Client: The site features an aspartate on a target helix, facing an arginine of my nanobody. The target is an anti-sigma factor antagonist from Prauserella.

Target sequence: MTLAAGDDGCVLATVVGELDAATAPALDAEIRALPAGETTALVLDLTRVGFCAAAGISTLLDLLEHTNSMGASLALVADSTPVIRPLELLGLADRFTMFPSRSAALASLGTAPAGS

Starting nanobody: QVQLVESGGGLVQAGGSLRLSCAASGSISGVLSVGWYRQAPGKQRELVATIFSDGITNYADSVKGRFTISRDNAKNTVYLQMNSLKPEDTAVYYCRHLIREGRYNLPYWGQGTQVTVSS

Structure prediction before any mutation:
């Protein structure tokens, strides 16, 4: 996983491979270390995730609650079956802002009405 | 096409209360959640509260216990009840509807309403 912070408080996190009980704790720890008050959005790029287990889904829900608590938006970039399908089957996909690409997510966050 | 109109802002003394409303005009379907955001001058926009279609709510720590988000489905209106207001709550408040469009869930924003809390 890699993190890139922009000048506008938007953090891009890229996850590659599996999102499961072995890998989700590191993702959770890195996101929870982000500075509150300076982070306004987290874009989580999951397009390179090949497998997402129940522990991965639970971590996404926990991160949604955590980003809300710090006043930050969470957006997913997911265009693949390994992430979207488990979320849909559990009835959880609708909880998340979800873009087709990182460029769409970044453009949307940059065009918010008060941030023009 | 959805147009969102916020109302209920204004000037209030510290310790006071306001209730913001977000009404959707036009034909709406597929609304997954509604959120309130705020932006103070010179600061980045922050998420304040969210209510999901199943009624679950989330709050920023800075407002938890003071603000309550609620929904009236019959009126297609979402409210933000703001109690124990502080000068730090001064901002333009925006509502955002998250709407399902195909496989994606996309944000739509209102124009904003000013809240000013004097000390």

Consultant: That is target Asp94, paired with binder Arg100 in CDR3. Numbering runs sequentially along each chain, not by an antibody scheme. Every structure and outcome here is a model's prediction, not a measurement.

Client: What about glutamate in place of binder Asp54 in CDR2, with isoleucine in place of Leu98 in CDR3?

Consultant: Asp54 forms a salt bridge with target Arg95, and Leu98 rests against target Thr97. The calculation strongly disfavors this candidate. No reliable pose emerges, so these conservative-looking swaps share the blame.

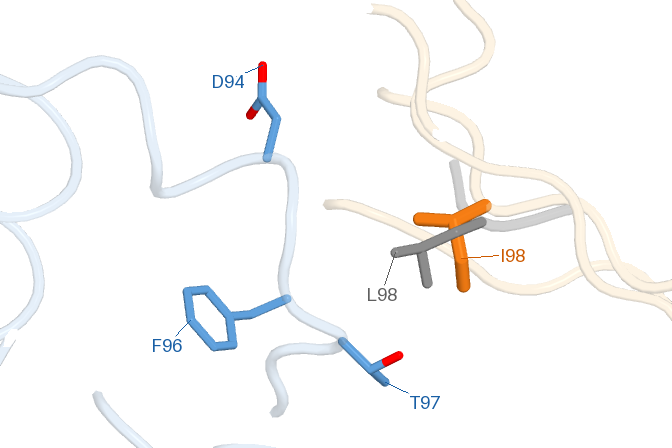
Isoleucine at 98, overlaid on the earlier pose near target Asp94, Phe96 and Thr97; old side chains are gray, new ones orange and target residues blue. Here and below, any dashes link polar atoms that lie close in one sampled model; the text follows the consensus of the predictions, so the two can differ.

Client: And in CDR1, alanine in place of Leu32 and asparagine in place of Ser33?

Consultant: Leu32 touches target Asp94, while Ser33 has no lasting partner. The pair outperforms the start in silico and becomes the incumbent. Ala32 keeps the contact, Asn33 hydrogen-bonds to Asp94's backbone, and binder Ser53 gains a bond to Asp94 too. That polar network plausibly outweighs some lost framework contacts, though neither swap is isolated.

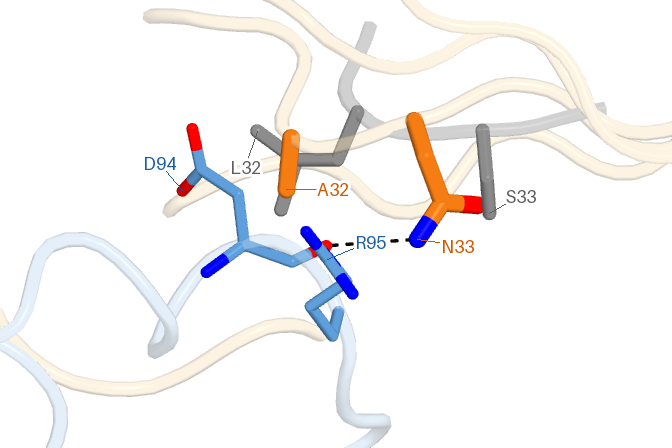
Ala32 and Asn33 beside target Asp94 and Arg95.

Client: How about histidine in place of Leu98 and aspartate in place of Arg103, both in CDR3?

Consultant: Leu98 meets target Thr97; Arg103 lies against target Ser80 and Ile84. This scores far below the incumbent. His98 adds a hydrogen bond to Thr97, but Asp103 sits near target Glu88. Repulsion between those acids may contribute, as may losing the leucine.

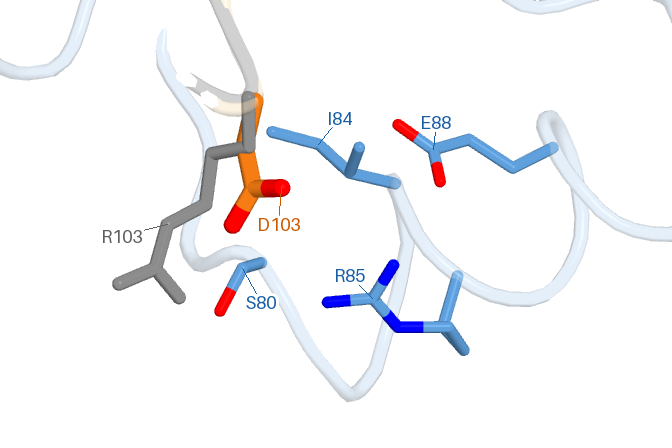
Aspartate at 103 with target Ser80, Ile84, Arg85 and Glu88.

Client: Phenylalanine in place of Leu98, alone?

Consultant: The contact at stake is again target Thr97. The swap is predicted to be harmful. The ring still reaches Thr97, but binder Asn33 and Ser53 lose their bonds to Asp94, suggesting that its different shape disturbs the neighboring fit.

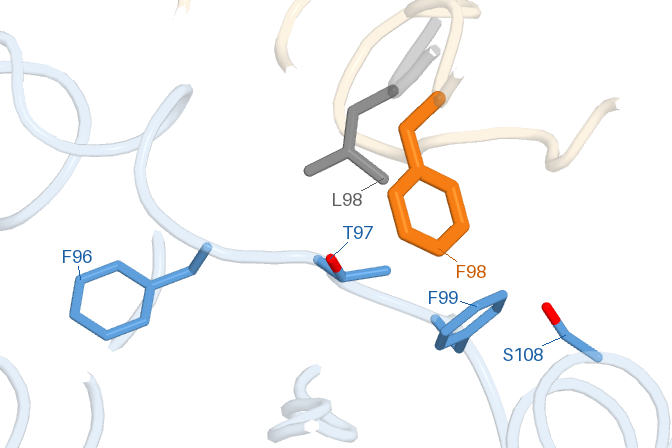
Phenylalanine at 98 with target Phe96, Thr97 and Phe99.

Client: What of threonine in place of Ser53 in CDR2, with leucine in place of Arg96 in CDR3?

Consultant: Ser53 hydrogen-bonds to target Asp94, and Arg96 only grazes target Thr97. This candidate underperforms in silico. Neither replacement holds a contact. The missing Asp94 bond is a possible cause, but the arginine's removal could matter too.

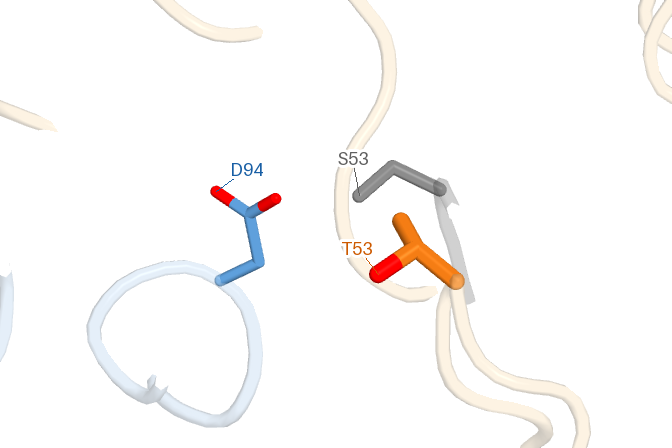
Threonine at 53 near target Asp94.

Client: Suppose arginine goes in place of Ser53, and lysine in place of Arg103?

Consultant: Those supply the bond to target Asp94 and the contacts with target Ser80 and Ile84. The result is about level, and the incumbent stays. Arg53 forms a salt bridge with Asp94, while Lys103 keeps Ile84 and bonds to the backbone of target Asp79. Apparently one set of polar contacts substitutes for another.

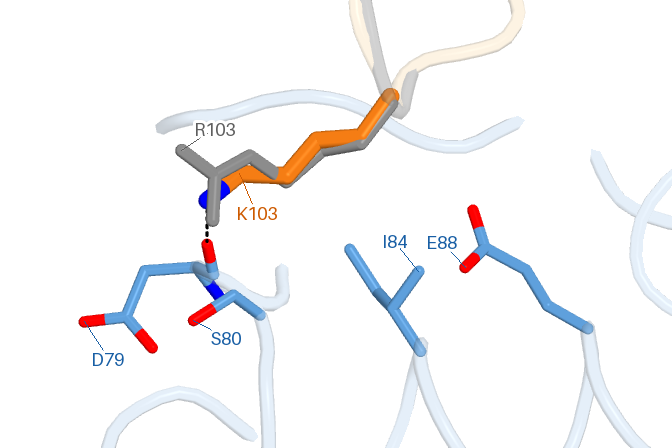
Lysine at 103 with target Asp79, Ser80, Ile84 and Glu88.

Client: Threonine in place of Arg103, with tryptophan in place of Leu106?

Consultant: Arg103 covers target Ser80 and Ile84, and Leu106 leans on target Phe99. Together they are predicted to be harmless, without earning a place. Thr103 only brushes the target, whereas Trp106 spreads over target Phe99, Pro100 and Ala104. A gain may offset a loss, or both may matter little.

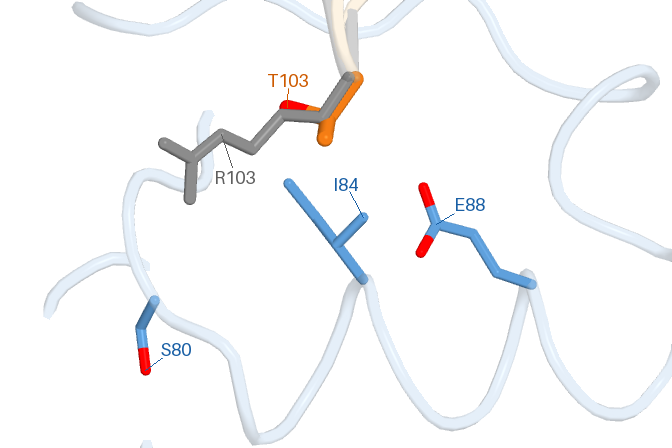
Threonine at 103 near target Ser80, Ile84 and Glu88.

Client: And just isoleucine in place of Arg103?

Consultant: Its partners are still target Ser80 and Ile84. The calculation has no real preference, so arginine remains. Isoleucine touches both, which suggests that a positive charge is optional here.

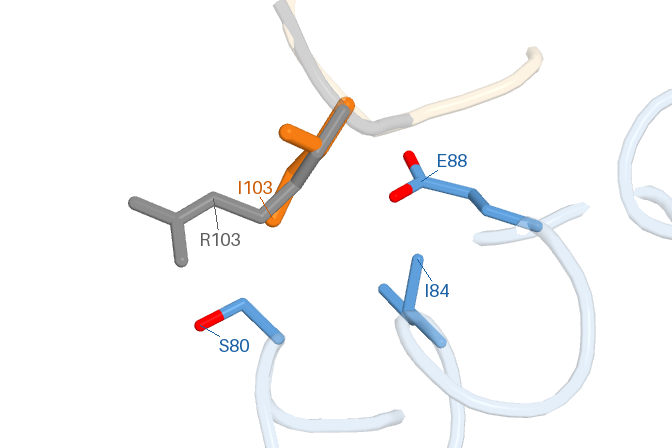
Isoleucine at 103 with target Ser80, Ile84 and Glu88.

Client: What about tryptophan in place of Phe52 in CDR2, with glycine in place of Tyr104 in CDR3?

Consultant: Phe52 lies along target Arg95, and Tyr104 nestles among target Ile84, Met98, Phe99 and Pro100. The candidate scores far below the incumbent and has no trustworthy pose. Glycine would leave that nonpolar patch uncovered, though the larger ring at 52 could also interfere.

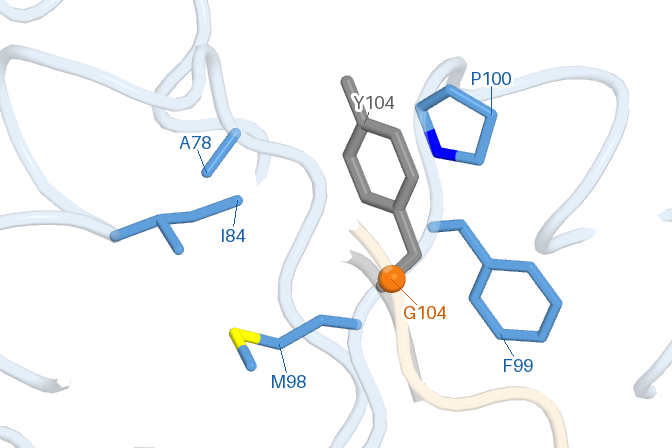
Glycine at 104, overlaid on the earlier pose near target Ile84, Met98, Phe99 and Pro100.

Client: Alanine in place of Ser53, plus leucine in place of Asn105?

Consultant: Ser53 bonds to target Asp94. Asn105 bonds to the backbone of target Ala93 and Phe96, and pairs backbone to backbone with target Met98. These swaps are heavily disfavored by the calculation. No dependable pose remains, perhaps because neither new side chain can hydrogen-bond.

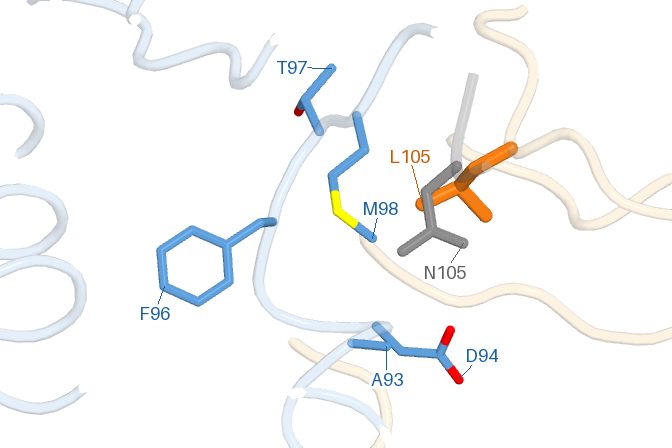
Leucine at 105 with target Ala93, Phe96 and Met98.

Client: Tyrosine in place of Ala32?

Consultant: The alanine touches target Asp94. Predicted binding is essentially unchanged, and alanine is retained. Tyrosine finds no regular partner, so this contact looks dispensable.

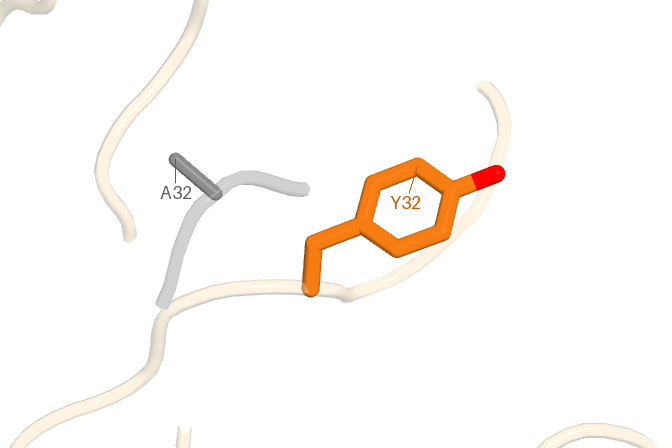
Tyrosine at 32, with the old binder overlaid on the new pose and no target residue near enough to draw.

Client: Arginine in place of Phe52, with tryptophan in place of Tyr104?

Consultant: Phe52 contacts target Arg95, and Tyr104 the patch around target Met98. The pair underperforms badly in silico. Without a credible pose, contacts cannot say which swap is responsible.

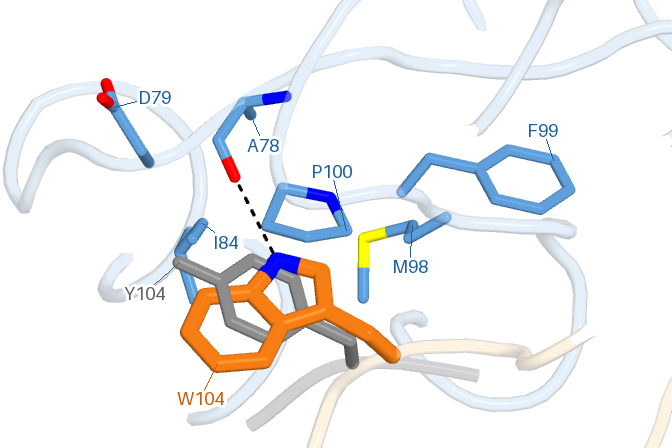
Tryptophan at 104 with target Asp79, Ile84, Met98, Phe99 and Pro100.

Client: How does leucine in place of Phe52 fare?

Consultant: The ring rests on target Arg95. This swap is favored by the calculation and joins the incumbent. Leucine keeps that contact, and framework Arg45 gains a hydrogen bond to target Ser73. A smaller nonpolar group may sit more comfortably along the arginine's carbon chain.

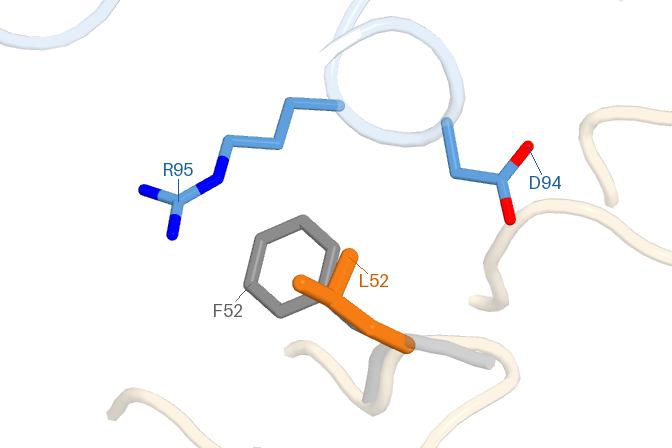
Leucine at 52 beside target Asp94 and Arg95.

Client: And tryptophan in place of Tyr104 by itself?

Consultant: In this incumbent, Tyr104 covers its nonpolar patch and hydrogen-bonds to target Asp79. The swap is predicted to be very harmful. Tryptophan keeps target Met98, Phe99 and Pro100 but loses Ile84 and Asp79. The pose shifts, and binder Ser53 releases Asp94. Being aromatic seems insufficient without tyrosine's shape or hydroxyl.

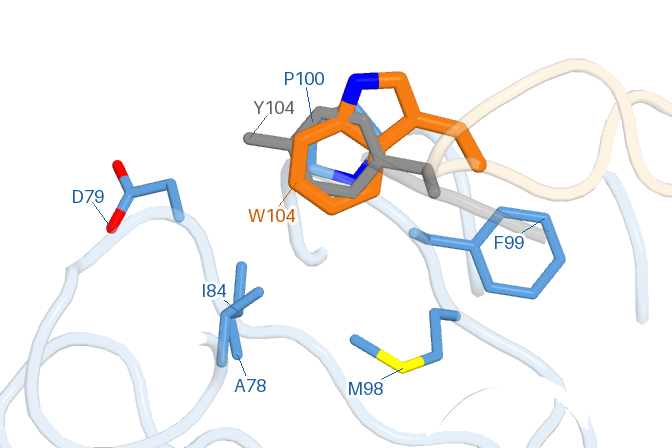
Tryptophan at 104 near target Asp79, Ile84, Met98, Phe99 and Pro100.

Client: Lysine in place of Arg103, with arginine in place of Tyr104?

Consultant: Arg103 now touches target Ile84 and forms a salt bridge with Glu88; Tyr104 sits as before. This scores well below the incumbent. Lys103 keeps only Ile84, and Arg104 only target Pro100. Since lysine was tolerated in an earlier pair, the missing tyrosine is the likelier cause.

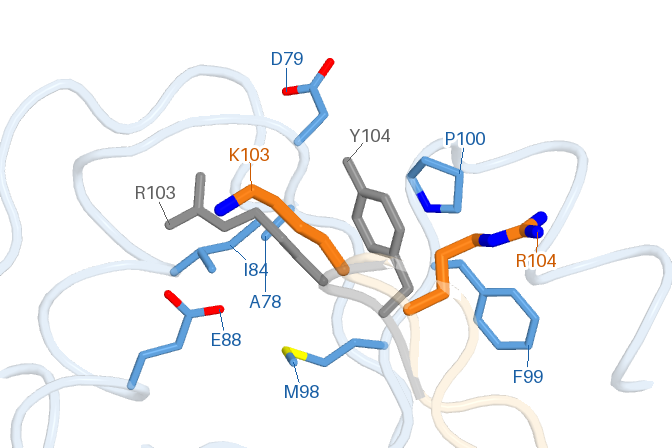
Lys103 and Arg104 with target Ile84, Glu88, Met98, Phe99 and Pro100.

Client: Tyrosine in place of Ser53?

Consultant: The serine bonds to target Asp94. The calculation sharply disfavors the swap. Tyrosine makes no lasting contact, the pose moves, and framework bonds to target Thr39 and Ser73 disappear. A rigid ring presumably cannot reach Asp94 as serine or flexible arginine can.

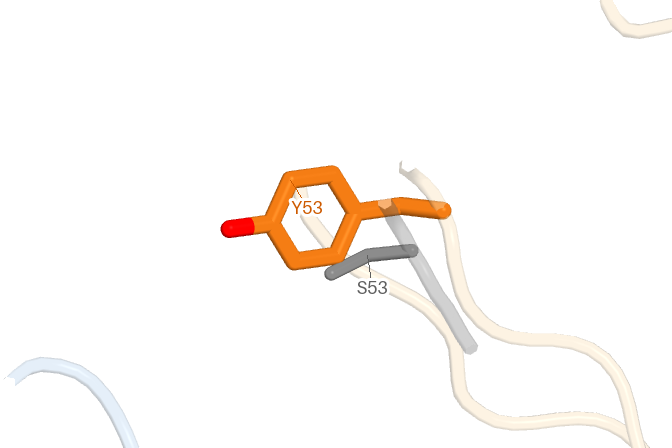
Tyrosine at 53, with the old binder overlaid on the new pose and no target residue near enough to draw.

Client: Arginine in place of Leu52?

Consultant: Leucine lies against target Arg95. The candidate underperforms by a wide margin in silico. The binder adopts a different pose, with Arg52 merely skimming target Leu64 and Arg95. Repulsion between the two arginines is a reasonable inference.

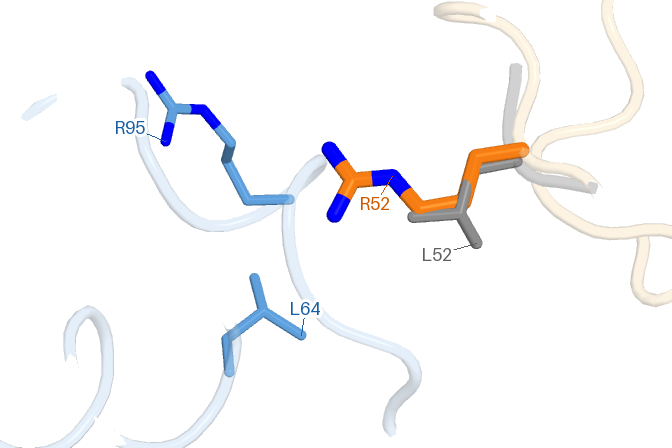
Arginine at 52 near target Leu64 and Arg95, with the old binder overlaid on the new pose.

Client: What about threonine in place of Val34 in CDR1, and aspartate in place of Asn58 in CDR2?

Consultant: Neither has a steady target contact in the incumbent. The pair is predicted to be helpful and is kept. The replacements have no steady partners either, so contacts do not explain the gain.

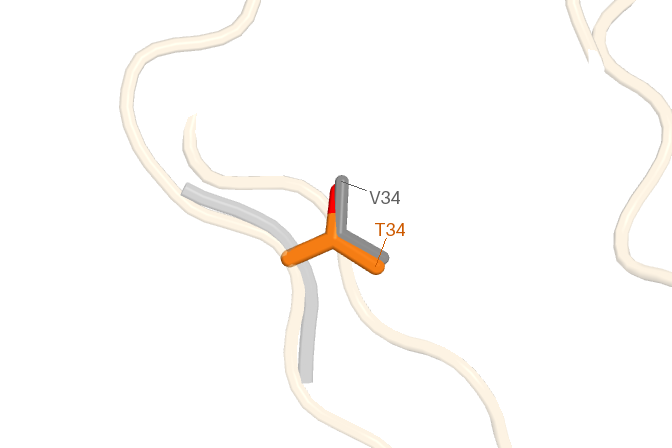
Threonine at 34, with no target residue near enough to draw.

Client: Which design comes out best overall?

Consultant: That one, carrying Ala32, Asn33, Thr34, Leu52 and Asp58. It scores far above the start, with a confidently predicted interface.

Final nanobody: QVQLVESGGGLVQAGGSLRLSCAASGSISGVANTGWYRQAPGKQRELVATILSDGITDYADSVKGRFTISRDNAKNTVYLQMNSLKPEDTAVYYCRHLIREGRYNLPYWGQGTQVTVSS

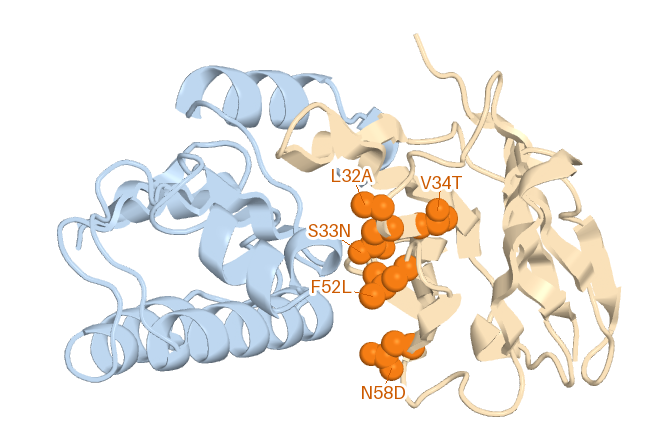
The final complex, with the target pale blue, the binder pale orange and side chains differing from the start as orange spheres.

Client: So what does this target want from a binder?

Consultant: The predictions favor polar partners around target Asp94: binder Asn33 at its backbone, Arg100 for a salt bridge, and a donor that reaches it from position 53. Beside target Arg95, they favor a moderately sized nonpolar residue, leucine, at 52. In CDR3 they favor Leu98 against target Thr97 and Tyr104 on the Ile84, Met98, Phe99 and Pro100 patch. Asn105 bonds to the target backbone and looks worth keeping, though it is never changed alone.

Positions 32 and 103 appear more forgiving, but an acid at 103, near target Glu88, is suspect. The predictions argue against arginine at 52, tyrosine at 53, phenylalanine at 98, and every tested replacement for Tyr104.